Client: The target is a bacterial diguanylate cyclase: MLARQAHTDPLTGVGNRRHFFEEAARELSRSRRNDKPLAMLMLDIDRFKGINDAYGHDAGDAVLRALCATSLATVRTIDVFARIGGEEFAVLLPETAVKEAEPVAERLRARLAVTPVDLPGGKSVSFTVSVGVSAMRPGEDSCEEILKRADKALYEAKAAGRNRVHISNE

The starting nanobody, numbered sequentially, is: QVQLVESGGALVQPGGSLRLSCAASGFTSRFSVMRWYRQAPGKEREWVAGMAREEGYISYEDSVKGRFTISRDDARNTVYLQMNSLKPEDTAVYYCNVQDSDQYWGQGTQVTVSS

This is the structural model for those sequences.
Amino acid sequence: MLARQAHTDPLTGVGNRRHFFEEAARELSRSRRNDKPLAMLMLDIDRFKGINDAYGHDAGDAVLRALCATSLATVRTIDVFARIGGEEFAVLLPETAVKEAEPVAERLRARLAVTPVDLPGGKSVSFTVSVGVSAMRPGEDSCEEILKRADKALYEAKAAGRNRVHISNE
Amino acid sequence: QVQLVESGGALVQPGGSLRLSCAASGFTSRFSVMRWYRQAPGKEREWVAGMAREEGYISYEDSVKGRFTISRDDARNTVYLQMNSLKPEDTAVYYCNVQDSDQYWGQGTQVTVSS
Repeated sequence: MLARQAHTDPLTGVGNRRHFFEEAARELSRSRRNDKPLAMLMLDIDRFKGINDAYGHDAGDAVLRALCATSLATVRTIDVFARIGGEEFAVLLPETAVKEAEPVAERLRARLAVTPVDLPGGKSVSFTVSVGVSAMRPGEDSCEEILKRADKALYEAKAAGRNRVHISNE
Repeated sequence: QVQLVESGGALVQPGGSLRLSCAASGFTSRFSVMRWYRQAPGKEREWVAGMAREEGYISYEDSVKGRFTISRDDARNTVYLQMNSLKPEDTAVYYCNVQDSDQYWGQGTQVTVSS
């Protein structure tokens, strides 16, 4: 009970920031030991404030829950999906090179974009996400640096018009 | 200027079929998401179907699954909705919605299903 509360997001039930980094550290160490690739995604809901402003915070909460449900149904069991901020999510992709991570990011983006969220009162809302992708560099030992590159790539996806995937260039 | 024009709406008997088209013009790029909505008299507009260009994901509202098919023709920059086994409750104005960075809406086309 207490360990789960420390590692899960109470709204969505997915892993939280602490859970993500603990699992990422384990998988990074494993990837280095076994000479296997590792990738990370950073996702952000496009124009989330606009959804809250137009439909209220209960609608925003419904969008967050729907994002998590669809994302968990899209990634592999060995992948780690976590909410690391208010509208920000991270995915850890063990044994995944950047060429393999790009299709995963695109599947998440595309599937979310065509899965409307049911709201109270019989209404629905559509949303999109922007995604940044990064991969472990040879000899890298910092999960925070890998995720920081994904976050920079996410920023570039947003700057390019949102609703897209951008891959880190380093 | 981006414009979407729906066509193909008609009066049809229950059990009939129609194919709606949504022709897009004034675009500089292809859309990543294409959707159909409908609005029956006195009701809120509701989502019917959606399609992502990449990966080919398609989803449908439960009441139209197995009867409606969304598709596209990239050469004509057109989105389609094939509607089979039409029911009176499918009566509505049907709207095309496409999205890249921004969303765009068509004017709508009327579908009426009645004896």

Consultant: The structures and effects discussed here are a model's predictions, plausible but unverified by measurement.

Client: Do Glu54→Gln, Gln99→His and Asp100→Thr improve or worsen binding?

Consultant: They worsen it, by prediction. In CDR2, Gln54 still rests against target Glu106. In CDR3, His99 packs against target Thr128, but Thr100 loses the aspartate's salt bridge to target Arg164 and backbone hydrogen bond to Asn163. Binder Tyr37 and Ser101 also lose hydrogen bonds. These losses may outweigh the new contacts binder Phe31 makes.

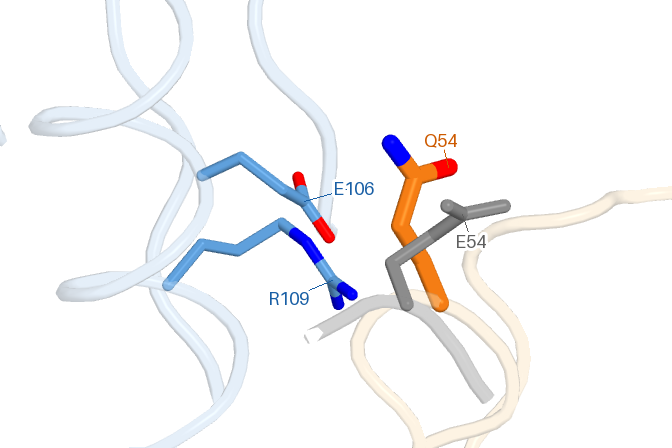
Glu54→Gln near target Glu106 and Arg109, with the old side chain gray, the new orange and target residues blue. In every panel, a dashed line is a polar contact in that particular model; the text goes by what most predictions agree on, which may be fewer bonds.

Client: Is the candidate with Arg35→Gln, Tyr57→Asp and Asp102→Gly an improvement or a regression over the parent sequence?

Consultant: A large predicted regression, with no reliable placement on the target. In the parent sequence, CDR1's Arg35 hydrogen-bonds to the backbone of target Ala113, and CDR2's Tyr57 covers target Arg107, Ala110 and Arg111. Glutamine may fall short, and aspartate offers little packing surface. Asp102 only grazes the target.

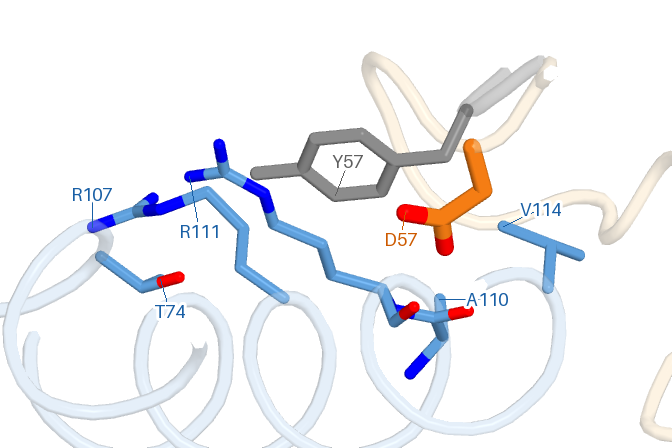
Tyr57→Asp overlaid on the parent pose, near target Arg107, Ala110 and Arg111.

Client: How do Tyr57→Ile and Asp100→Tyr change binding?

Consultant: They sharply erode predicted binding, leaving no dependable pose. Isoleucine is hydrophobic but lacks the flat ring that lies along the target helix, and Tyr100 cannot form a salt bridge with target Arg164. Either could contribute.

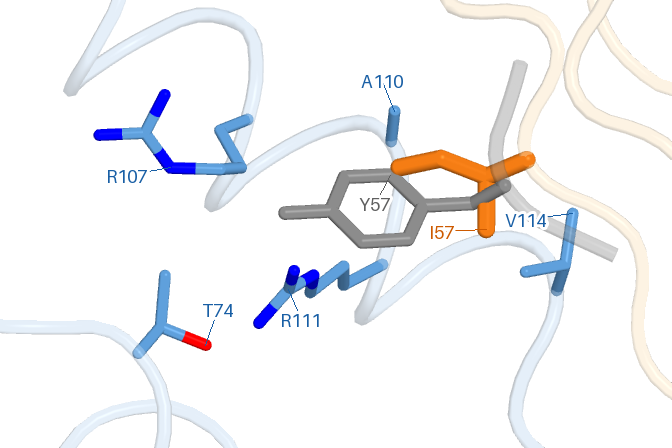
Tyr57→Ile near target Arg107, Ala110 and Arg111.

Client: Are Ala52→Met, Glu55→Asp and Asp100→Ser enhancing, neutral or detrimental for affinity?

Consultant: Strongly detrimental in the model, which finds no convincing complex. CDR2's Ala52 sits against target Ala110, where methionine may be too long. Asp55 shortens a side chain touching target Glu106, Arg107 and Ala110, and Ser100 drops a charge. Their effects cannot be separated.

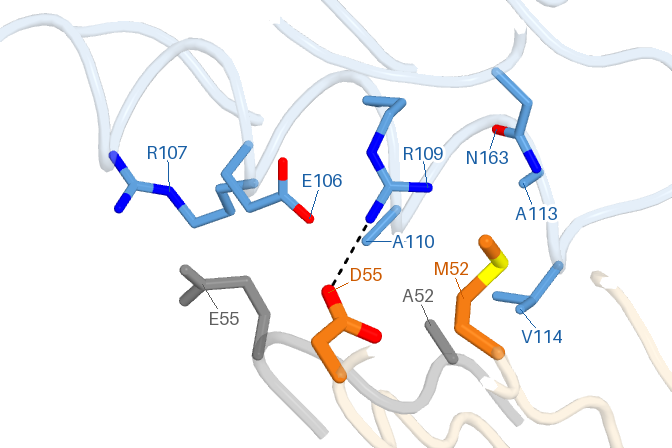
Ala52→Met and Glu55→Asp near target Glu106, Arg107 and Ala110.

Client: Do Glu55→Asp, Gln99→Glu and Asp100→Ala help or hurt binding?

Consultant: They are predicted to help, and this becomes the parent sequence. The binder shifts, with Asp55 forming a salt bridge to target Arg111. Where Gln99 made only glancing contact, Glu99 pairs with target Arg109 and hydrogen-bonds to Asn163. Ala100 has no steady contact, and framework Tyr37 and Glu44 lose theirs, but binder Val33 and Trp47 gain contact with target Val114. Matching acids to the helix's arginines plausibly compensates, so the Arg164 bridge looks dispensable.

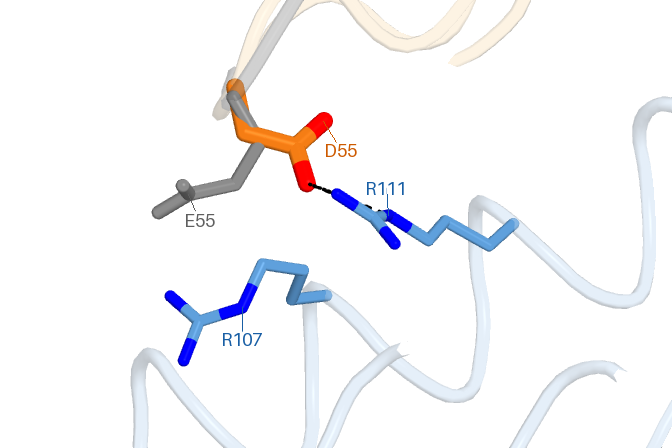
Glu55→Asp beside target Arg107 and Arg111, with the old binder overlaid on the new pose.

Client: Are Ala52→Leu, Ile58→Thr and Ala100→Ser a step forward or back?

Consultant: A long step back, with no trustworthy pose predicted. Binder positions 58 and 100 have no steady contacts to lose, so suspicion falls on Leu52, which, like methionine, may crowd target Ala110.

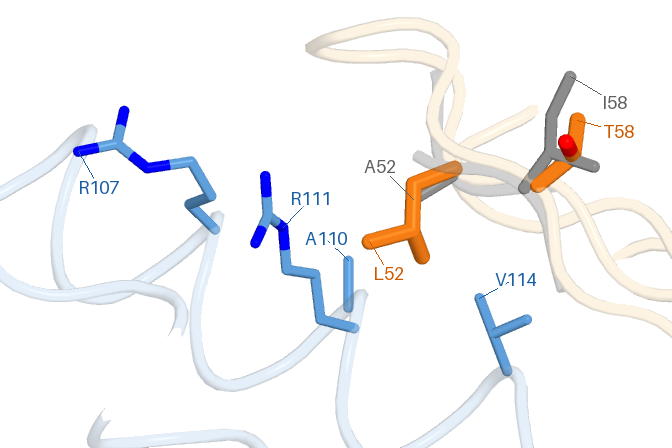
Ala52→Leu and Ile58→Thr overlaid on the parent pose, near target Ala110 and Val114.

Client: What do Arg30→Gly, Asp55→Thr and Glu99→Gln do to binding?

Consultant: They erode it severely in the model, and the placement becomes uncertain. CDR1's Arg30 has no lasting contact, but the other replacements remove the charges paired with target Arg111 and Arg109. Neutral polar groups probably cannot stand in for both.

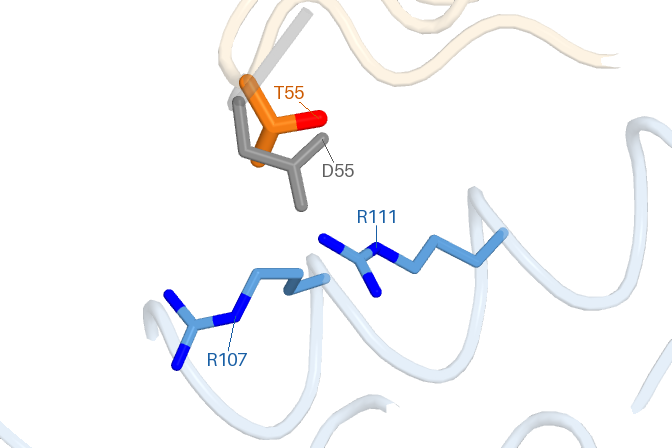
Asp55→Thr overlaid on the parent pose, beside target Arg107 and Arg111.

Client: How would you classify the effect of Arg35→Trp, Ser59→Trp and Glu99→Asn on affinity?

Consultant: Highly detrimental, by prediction, without a credible pose. Bulky rings replace Arg35, which reaches target Ala113's backbone, and CDR2's small Ser59, which hydrogen-bonds to target Thr115. They may not fit, and Asn99 also forfeits the charge facing target Arg109.

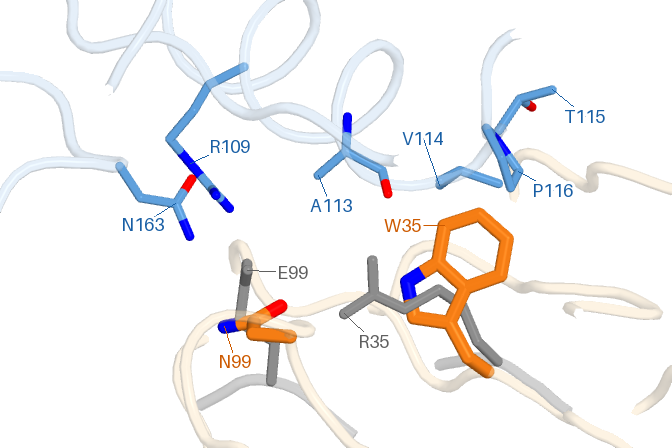
Glu99→Asn and Arg35→Trp overlaid on the parent pose, near target Arg109, Ala113 and Asn163.

Client: Is binding better or worse with Met51→Leu, Ala52→Gln and Tyr57→Gln?

Consultant: Much worse, the model suggests, with no settled pose. Binder Met51 only brushes target Val114. Likelier causes are another long side chain facing target Ala110 and the loss of Tyr57's ring, which in this parent sequence lies on target Arg111 and Val114.

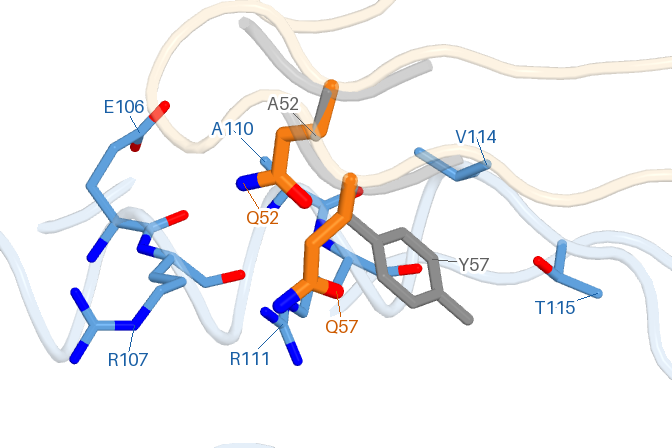
Ala52→Gln and Tyr57→Gln overlaid on the parent pose, near target Ala110, Arg111 and Val114.

Client: Do Glu54→Met, Tyr57→His and Ser59→Leu amount to an improvement or a regression?

Consultant: A major predicted regression, lacking a reliable complex. Glu54 has little to lose, just skimming target Pro103. Histidine's smaller, more polar ring may cover target Arg111 and Val114 poorly, and leucine lacks the hydroxyl serine offers target Thr115.

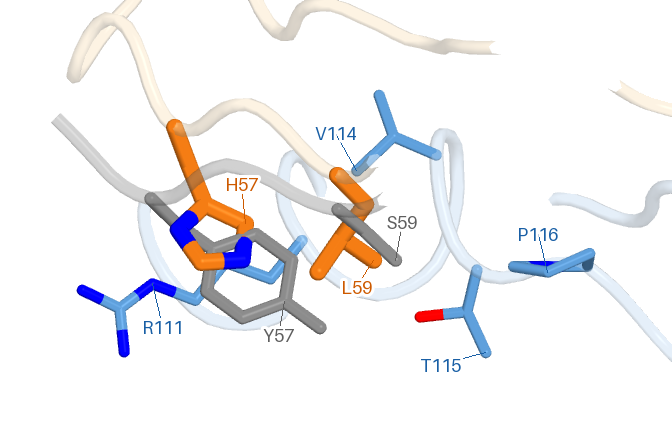
Ser59→Leu and Tyr57→His near target Arg111, Val114 and Thr115.

Client: Briefly, how do Gly50→Ala, Tyr57→Phe and Ser101→Gly affect binding?

Consultant: They erode predicted binding, though a pose survives. Phe57 keeps tyrosine's packing partners, Ala50 presses more closely on target Val114, and position 101 still only grazes target Arg164. Binder Trp47 loses its hydrogen bond to Val114's backbone, Ser59 switches there from target Thr115, and binder Asp102 gains a bridge to Arg164. This mixed exchange does not clearly explain the decline.

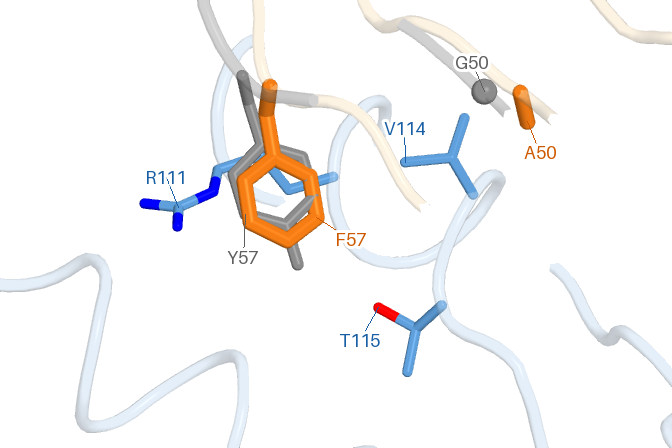
Tyr57→Phe and Gly50→Ala near target Arg111, Val114 and Thr115.

Client: For affinity, are Val33→Ile, Glu54→Phe and Glu99→Tyr enhancing, neutral or detrimental?

Consultant: Markedly detrimental in the prediction, which yields no secure pose. Ile33 modestly enlarges a CDR1 contact with target Ala110 and Val114, and Phe54 adds bulk at the edge. Tyr99 removes the salt bridge to target Arg109, a loss shared with other poor candidates.

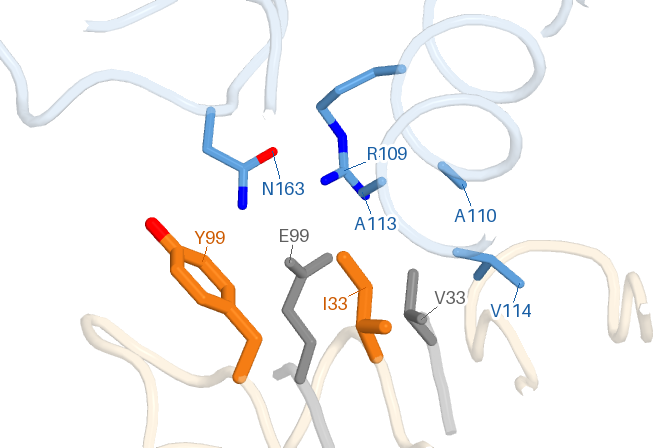
Val33→Ile and Glu99→Tyr near target Arg109, Ala110, Val114 and Asn163.

Client: Would Tyr57→Leu, Ser59→Met and Glu99→Arg improve or worsen binding?

Consultant: They are expected to worsen it greatly, and no clear placement emerges. Arg99 puts a positive charge where it probably repels target Arg109. The ring against target Arg111 and the hydroxyl beside Thr115 disappear too.

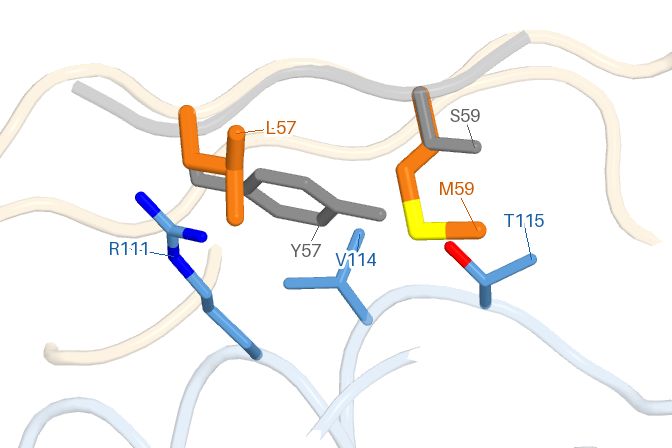
Tyr57→Leu and Ser59→Met overlaid on the parent pose, near target Arg111, Val114 and Thr115.

Client: Is the candidate with Val33→Ile and Ala52→Thr an advance or a setback?

Consultant: A predicted advance, making it the parent sequence. Ile33 keeps valine's contacts and adds target Ala113, while Thr52 reaches beyond target Ala110 to Val114. Binder Glu54 also meets target Arg107. These compact, branched side chains seem to fill space along the helix without the crowding suspected for longer residues at 52.

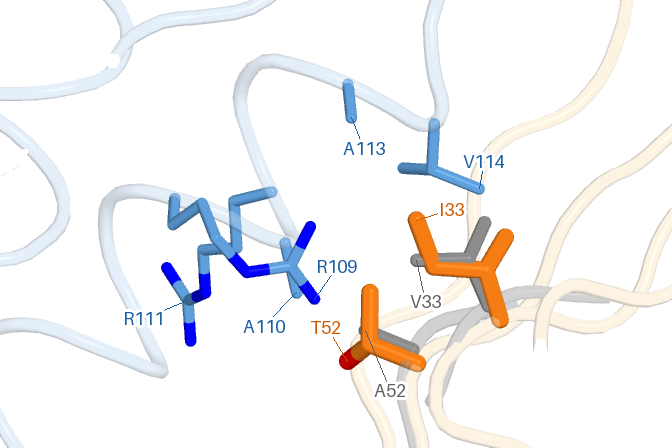
Val33→Ile and Ala52→Thr against target Ala110, Ala113 and Val114.

Client: How does binding respond to Phe31→Ile, Ile58→Thr and Asp102→Gly?

Consultant: It gets a predicted boost, and the replacements are kept. None of these positions, one in each CDR, steadily touches the target before or after. Binder Trp47 and Glu54 even lose packing with target Thr115 and Arg107, respectively, so the contacts do not explain the gain.

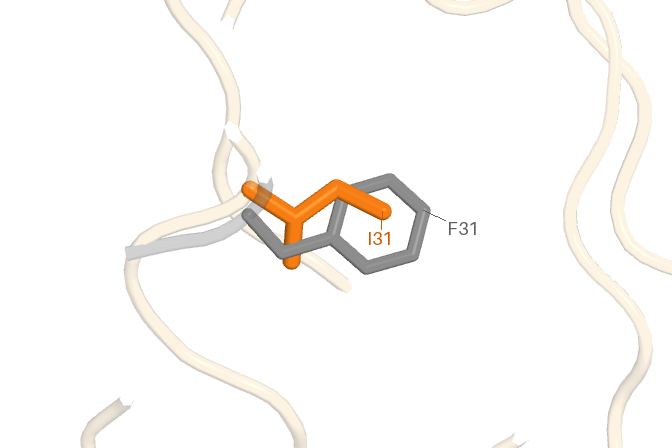
Phe31→Ile, with no target residue close enough to draw.

Client: Which design is best overall?

Consultant: That last candidate, predicted to be far better than the start, with a confidently modelled interface: QVQLVESGGALVQPGGSLRLSCAASGFTSRISIMRWYRQAPGKEREWVAGMTREDGYTSYEDSVKGRFTISRDDARNTVYLQMNSLKPEDTAVYYCNVEASGQYWGQGTQVTVSS

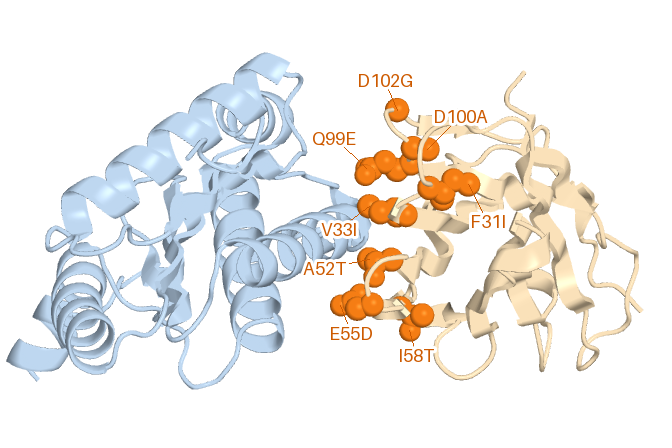
The final complex, target pale blue and binder pale orange, with changed side chains as orange spheres.

Client: What does this target want from a binder?

Consultant: The predictions favor compact packing on the target helix around Ala110, Ala113 and Val114, flanked by acids that meet its arginines. Binder Ile33 and Thr52 supply the packing, with Tyr57's ring over target Arg111 and Val114. Binder Asp55 pairs with Arg111, and Glu99 with Arg109 and Asn163. Binder Ser32 and Arg35 add hydrogen bonds to target Arg109 and Ala113's backbone, while Trp47 rests on target Pro116. Binder Asp62 near target Asp118 remains a possible repulsion.

The predictions discourage long side chains at binder position 52, bulk at 59, replacing Arg35 or Tyr57, and removing the acids at 55 or 99. Because replacements always come in groups, each preference is an inference.